Side-chain changes in a nanobody designed against an actinomycete nitroreductase

Target nitroreductase sequence: MTVADAAGTIPAVLPVTGTVDLQTTGRRTGHQRWVEIWFVYVDGQLVVTGTPGARNWLANLRSTPEARVRFRDPLREVAVVARLVKDPAERRRLVPLIWEAQPWYAEQPFSMEDWVADAPLVVLTGTDHG

Starting nanobody (VHH) sequence: EVQLVESGGGVVQPGGSLRLSCAASGFILGKRLMAWYRQAAGIERELIASIDFFGTTKYVDSVKGRFTISRDNSENTMYLQMNSLRAEDTGLYYCARLSVITGLPQYWGQGTLVTVSS

Co-folded model of the target and the binder:
Amino acid sequence: MTVADAAGTIPAVLPVTGTVDLQTTGRRTGHQRWVEIWFVYVDGQLVVTGTPGARNWLANLRSTPEARVRFRDPLREVAVVARLVKDPAERRRLVPLIWEAQPWYAEQPFSMEDWVADAPLVVLTGTDHG
Amino acid sequence: EVQLVESGGGVVQPGGSLRLSCAASGFILGKRLMAWYRQAAGIERELIASIDFFGTTKYVDSVKGRFTISRDNSENTMYLQMNSLRAEDTGLYYCARLSVITGLPQYWGQGTLVTVSS
């Protein structure tokens, strides 16, 4: 990958959900870590999430919000900054949209209130290098 | 496979009551935006009541105070309690699952007929 490719932008057209690779910085080691994860595109925002519970990638983003997303179709790697969604009103608005975009999440044995309280919810925003 | 099956329709006198049921399969009803629609002869289906995943209910003015939407998550079933029925309530009643993104029906039941006549 060239330096120009490393500074790519989030694709202008995205499906409502898909698989990406998320690169985070290990909070203890400083090593870059890649995880395969679903994104959802809801409310005009690129979101990564998961069922309630602890996640290494979430802890890493809490420590170092700068990250990278590798989209697979088209193949593109984008620098992003993470915003952890903490506001309960925003969380209550987002979770139903996430469940609609990726039904598998709704099928898991967690309630809407469990998700509002404890699900990882992170908005990823592309960074401008130019 | 998503299925919705309505029941409980019938013939009732003006001022009477009926309770409609909507049994859901293939998804967890209490986790979705659900609604009742009705259709009189020759008219488009009309949204009359909805219930969301937090239990928040909404009604159109023509049924407010007379109809109550509810659900029983242990039975995966939604209900419509219809009181003080009037001739204009006659029609085919459908349950539906709505998209939270578009607000439009994604899935329908086959309907249950309610006839209000003396």

The site was a largely helical surface between target Arg92 and Val116, where Pro96, Leu97, Trp99 and Met112 offered nonpolar surface alongside the acidic Glu100 and Glu107. In the starting binder, Lys31 of CDR1 lay against target Trp99, Phe53 and Phe54 of CDR2 met target Met112, and Ser99, Val100, Ile101 and Gln106 of CDR3 gathered around target Glu100.

All structures were modeled, and every effect on binding is a prediction from them, not a measurement. Residues are numbered sequentially along each chain, not by an antibody scheme.

1. I28T+T57I was predicted to strengthen binding over the starting design, and this candidate became the current lead. In CDR1, Ile28 had only grazed target Ala106, whereas Thr28 hydrogen-bonded to target Glu107 through both backbone and side chain. Position 57 in CDR2 had no lasting target contact before or after. A small hydroxyl group suits a neighboring carboxylate, making Thr28 the likelier contributor, but the changes were not tested separately.

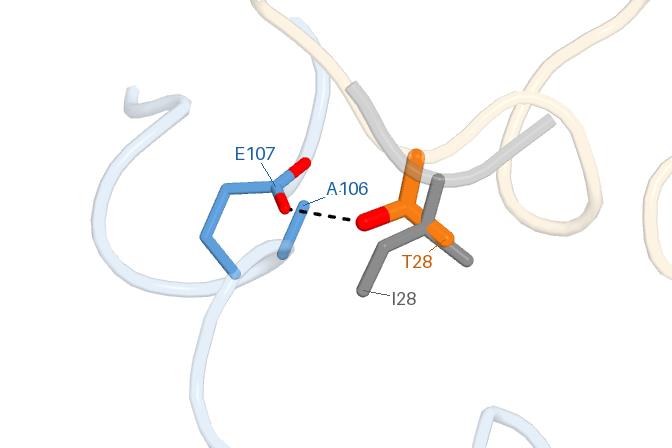
Close-up of I28T with target Ala106 and Glu107, showing the old side chain in gray, the new one in orange and target residues in blue. Throughout, dashed lines are the polar contacts of just the one model drawn; the text goes by what most predictions agree on, which may be fewer bonds.

2. K31L had a strongly negative predicted effect and was not kept. Lys31 had rested against target Trp99 while hydrogen-bonding to the backbone of target Ala106, Gln108 and Phe110. With leucine, the binder could not be placed reliably on the target. Leucine offers nonpolar bulk but no side-chain donor, which suggests that the bonds to the target backbone mattered.

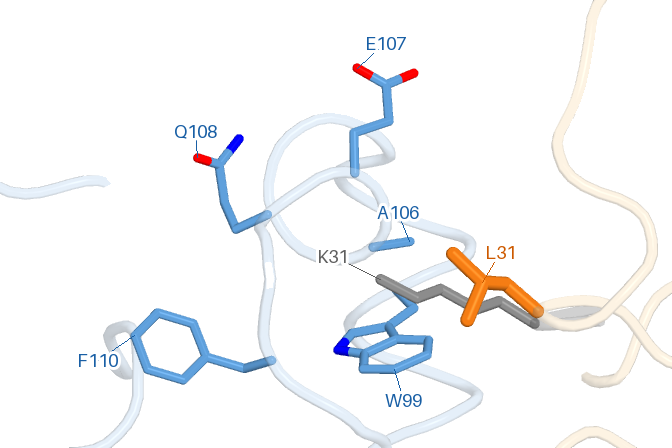
Close-up of K31L with target Trp99, Ala106, Glu107, Gln108 and Phe110.

3. For K31H, the predicted effect was positive, and the change joined the current lead. His31 preserved the contact with target Trp99 and the hydrogen bond to the Ala106 backbone, though not the bonds to Gln108 and Phe110. A compact ring that can both lie against tryptophan and donate a hydrogen bond may have fitted at less cost than a flexible, charged lysine.

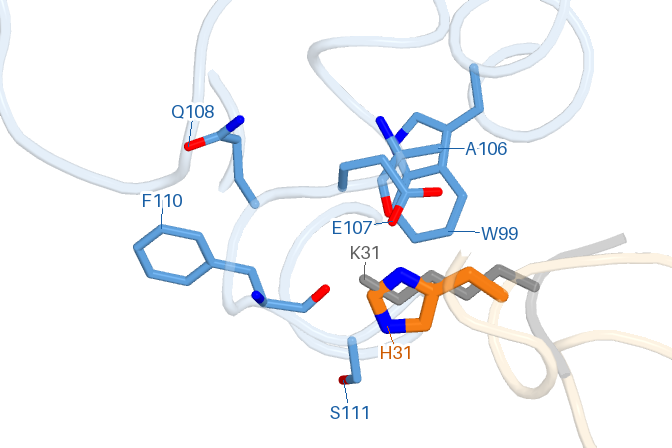
Close-up of K31H with target Trp99, Ala106, Gln108 and Phe110.

4. G30S+F53M was predicted to strengthen binding, and both changes were carried forward. Neither glycine nor serine at CDR1 position 30 engaged the target steadily. In CDR2, Met53 covered target Pro96 and Met112 as Phe53 had, while the neighboring Phe54 gained contact with target Pro96 and lost it with Glu113. Flexible methionine may have let that ring settle onto more nonpolar surface, although an indirect contribution from Ser30 could not be excluded.

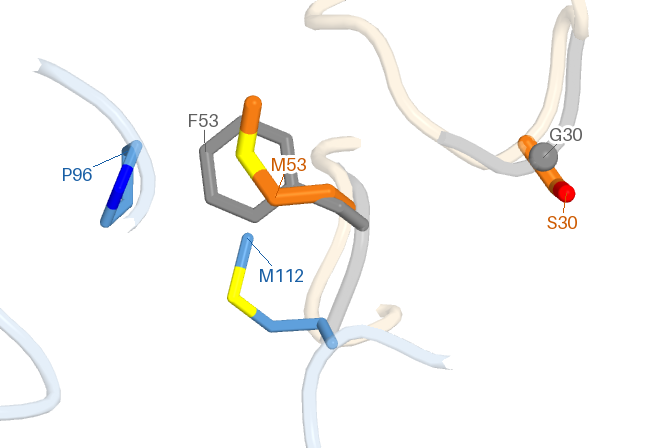
Close-up of G30S+F53M with target Pro96 and Met112.

5. R32Y+F54W was predicted to weaken binding greatly, so the current lead stood. Arg32 in CDR1 had formed a salt bridge with target Glu107, which Tyr32 replaced with a hydrogen bond. Trp54 retained the contacts of Phe54 with target Arg92, Pro96 and Met112 and extended to Glu113 and Val116. Both the lost charge pairing and the larger ring could have contributed.

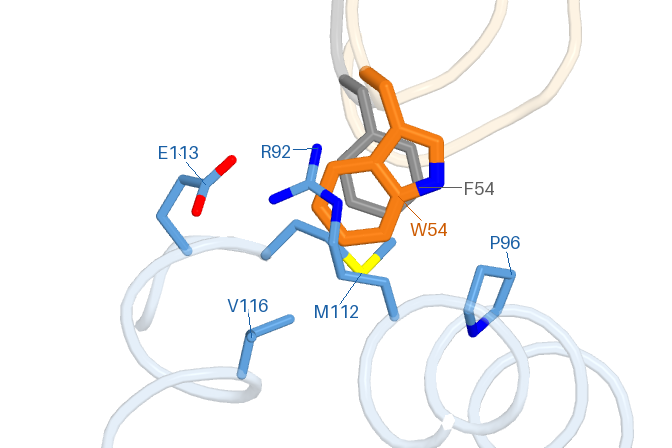
Close-up of F54W with target Arg92, Pro96, Met112, Glu113 and Val116.

6. The predicted effect of H31Y was strongly negative, and histidine stayed. His31 had bridged target Trp99 and the Ala106 backbone, but the tyrosine candidate gave no dependable model of the complex. Tyrosine is also aromatic and can donate a hydrogen bond, so its greater length may have crowded the site or put the donor out of position.

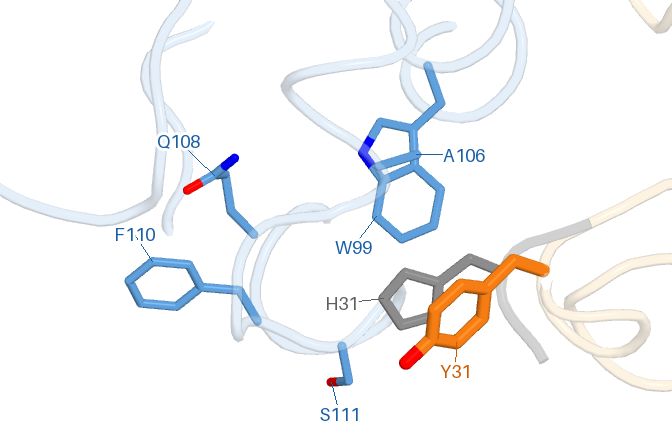
Close-up of H31Y with target Trp99, Ala106, Gln108, Phe110 and Ser111.

7. F27N+H31L had a large negative predicted effect and was dropped. In CDR1, Phe27 had made only glancing contact with target Glu107, while His31 had engaged target Trp99 and Ala106. No convincing bound arrangement emerged after the changes. Leucine at position 31 had already fared poorly in candidate 2 and was the likelier cause, leaving the effect of Asn27 unresolved.

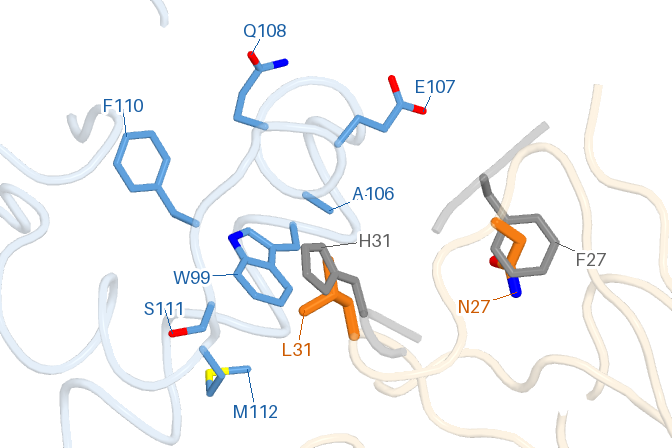
Close-up of F27N+H31L with target Trp99, Ala106, Glu107, Gln108 and Phe110.

8. With F27S+S99M, binding was predicted to weaken sharply, and neither change was retained. Ser99 in CDR3 had hydrogen-bonded to target Glu100, and Phe27 had brushed target Glu107. The new candidate's placement was too uncertain to assign contacts. Methionine is larger than serine and lacks its hydroxyl, while removing Phe27 might have altered the shape of CDR1. Either could account for the result.

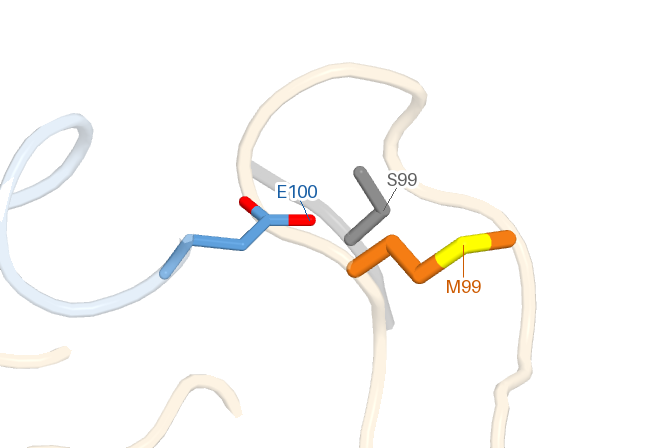
Close-up of S99M with target Glu100.

9. T28Q+F54W had a negative predicted effect and did not replace the current lead. Gln28 kept its backbone hydrogen bond to target Glu107 but exchanged threonine's side-chain bond for packing against that residue and a bond to the target Gln108 backbone. Trp54 added target Val116 to the contacts made by Phe54. This pairing alone could not assign the loss to either change.

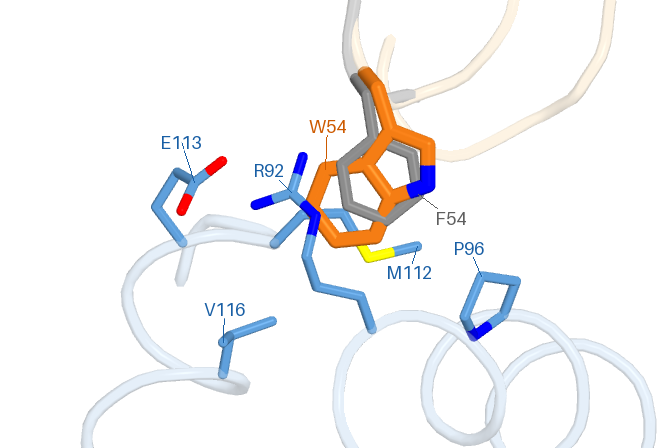
Close-up of F54W with target Arg92, Pro96, Met112, Glu113 and Val116.

10. F54W alone was predicted to weaken binding, and Phe54 was retained. Tryptophan again met target Arg92, Pro96 and Met112 and reached Val116, so the contacts did not explain the decline. The larger ring may have fitted this surface less comfortably despite touching more of it. This change was enough to account for a loss like that of candidate 9, and the steeper loss in candidate 5 pointed to an added cost from R32Y.

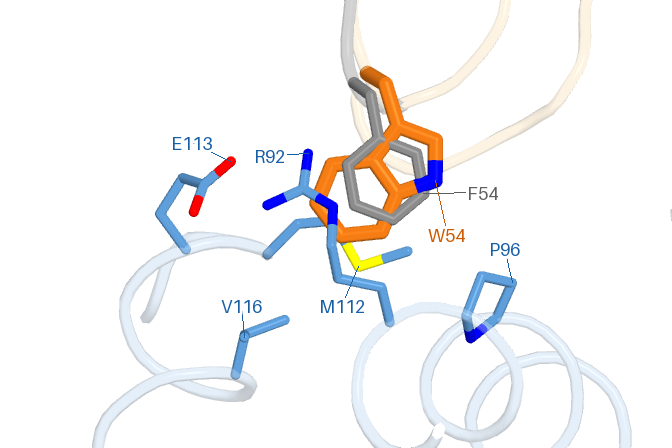
Close-up of F54W with target Arg92, Pro96, Met112, Glu113 and Val116.

11. For R32K+I101F, the predicted effect was strongly negative, and the candidate was set aside. Lys32 kept the positive charge but lost the salt bridge to target Glu107, only skimming it and Ala106. In CDR3, Ile101 had leaned on target Glu100, and Phe101 also reached target Val42, Leu97 and Ala101. Binder Val100 lost its backbone hydrogen bond to Glu100, while binder Gln106 gained a bond to that residue. The wider packing apparently did not offset the disturbed polar contacts, though the changes were not separated.

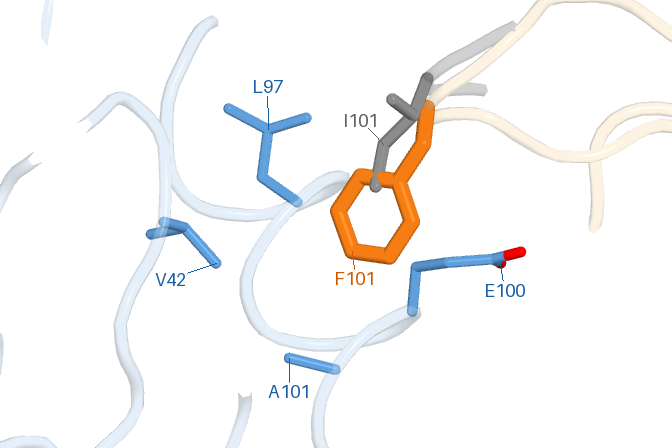
Close-up of I101F with target Val42, Leu97, Glu100 and Ala101.

12. T28K left predicted binding essentially unchanged, and the current lead kept Thr28. Lys28 preserved the backbone hydrogen bond to target Glu107 and lay against that residue in place of threonine's side-chain bond, without forming a salt bridge. This suggested that the hydroxyl was replaceable when the backbone bond remained.

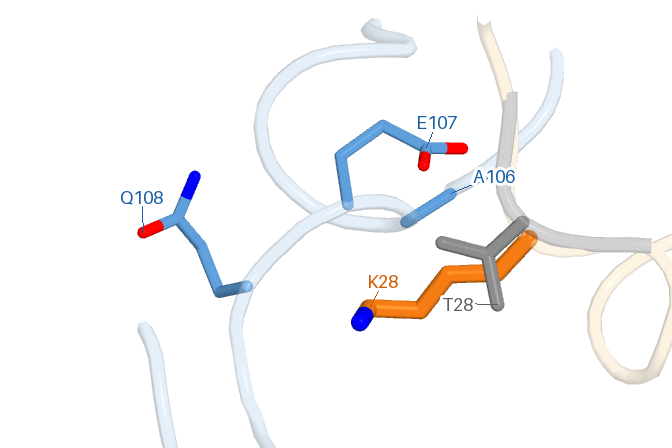
Close-up of T28K with target Ala106, Glu107 and Gln108.

13. H31I+R32I was predicted to weaken binding severely and was discarded. Ile31 still touched target Trp99 but made no bond to the Ala106 backbone, and Ile32 had no stable contact where arginine had paired with target Glu107. Binder Thr28 also lost its hydrogen bonds to Glu107, while binder Ile101 gained contact with target Ala101. Together, the nonpolar replacements appeared to undo the polar attachment of CDR1.

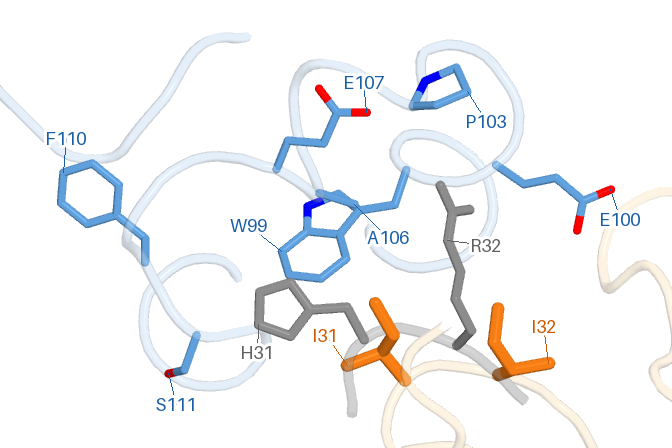
Close-up of H31I+R32I with target Trp99, Glu100, Pro103, Ala106 and Glu107.

14. T28K+F54W had a large negative predicted effect, leaving the current lead in place. Lys28 kept the backbone bond to target Glu107, traded threonine's side-chain bond for packing, and bonded to the target Gln108 backbone. Trp54 again added target Val116. The loss exceeded what the individual changes in candidates 10 and 12 suggested, and the contacts did not show why.

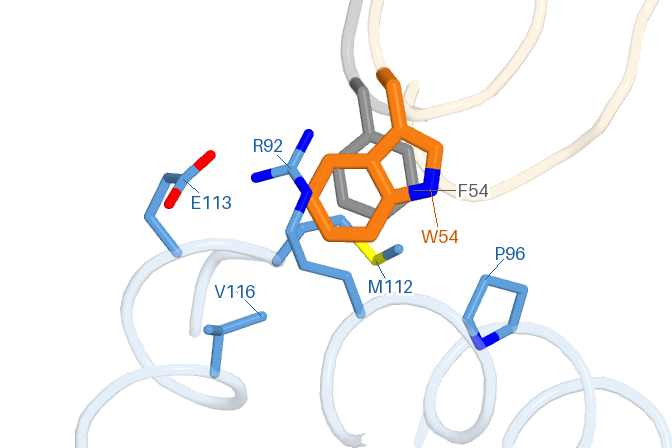
Close-up of F54W with target Arg92, Pro96, Met112, Glu113 and Val116.

15. The predicted effect of I101R+Q106Y was neutral, and neither change was adopted. Where Ile101 had rested against target Glu100, Arg101 made a hydrogen bond to it through the binder backbone, with no salt bridge. Binder position 106 remained at the fringe of Glu100 as either glutamine or tyrosine. Adding a positive charge near this acidic residue brought no evident benefit in this combination.

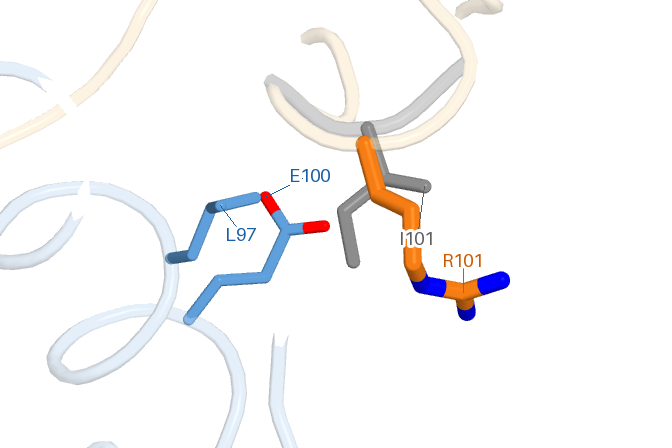
Close-up of I101R with target Leu97 and Glu100.

16. H31Y+S99H was predicted to weaken binding greatly and was not carried forward. The changes replaced His31, the partner of target Trp99 and Ala106, and Ser99, a hydrogen-bond partner of target Glu100. The resulting complex could not be modeled with confidence. H31Y alone had done the same in candidate 6, so nothing separate could be concluded about His99.

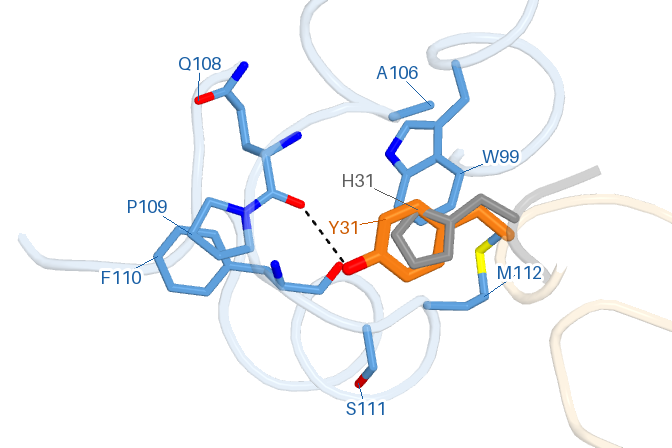
Close-up of H31Y with target Trp99, Ala106, Gln108, Pro109 and Phe110.

17. I101V made no appreciable difference to predicted binding, and Ile101 stayed. The shorter valine only lightly touched target Leu97 and Glu100, whereas isoleucine had sat against Glu100. Together with candidate 15, this suggested that side-chain packing at binder position 101 contributed little.

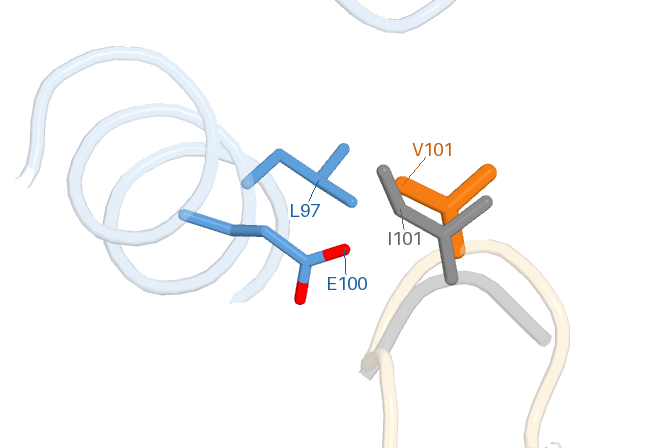
Close-up of I101V with target Leu97 and Glu100.

The best design overall was candidate 4, which carried I28T+G30S+K31H+F53M+T57I. It was predicted to bind far better than the starting design, and its interface was modeled with confidence.

Final nanobody sequence: EVQLVESGGGVVQPGGSLRLSCAASGFTLSHRLMAWYRQAAGIERELIASIDMFGTIKYVDSVKGRFTISRDNSENTMYLQMNSLRAEDTGLYYCARLSVITGLPQYWGQGTLVTVSS

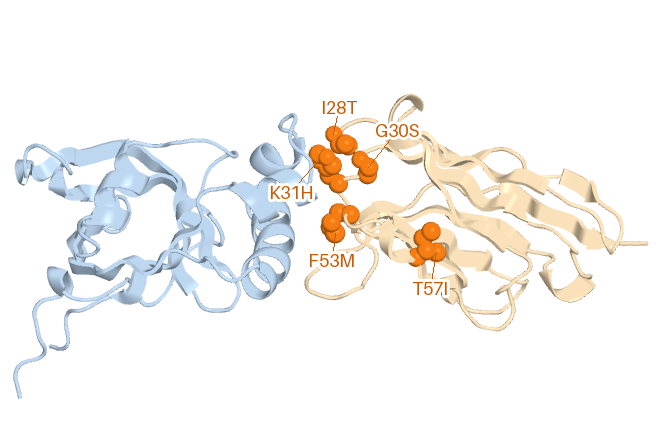
The whole final complex, with the target in pale blue, the binder in pale orange and the side chains that differ from the start as orange spheres.

The predictions favored a binder whose CDR1 made well-placed polar contacts around target Ala106 and Glu107. Binder position 31 called for a side chain able to lie against target Trp99 while bonding to the nearby target backbone, with histidine preferred over lysine. Arg32 supplied a salt bridge to Glu107, and every candidate that replaced it fared far worse, although each carried a second change. Position 28 bonded to Glu107 through its backbone and accepted threonine or, in an otherwise unchanged lead, lysine.

In CDR2, the favored arrangement was nonpolar Met53 and Phe54 over target Pro96 and Met112, with Phe54 also against target Arg92. In CDR3, it was the small hydroxyl side chain of Ser99 and the backbone of Val100 bonding to target Glu100, with the valine also resting against target Pro96 and Leu97. Binder positions 101 and 106 appeared more tolerant.

The predictions argued most directly against leucine or tyrosine at binder position 31 and tryptophan at position 54. On evidence from paired changes only, they also disfavored isoleucine at 31, phenylalanine at 101, and replacing Phe27, Arg32 or Ser99. Across the site, they favored preserving the bonds to target Glu100, Ala106 and Glu107 over adding bulk to reach more surface.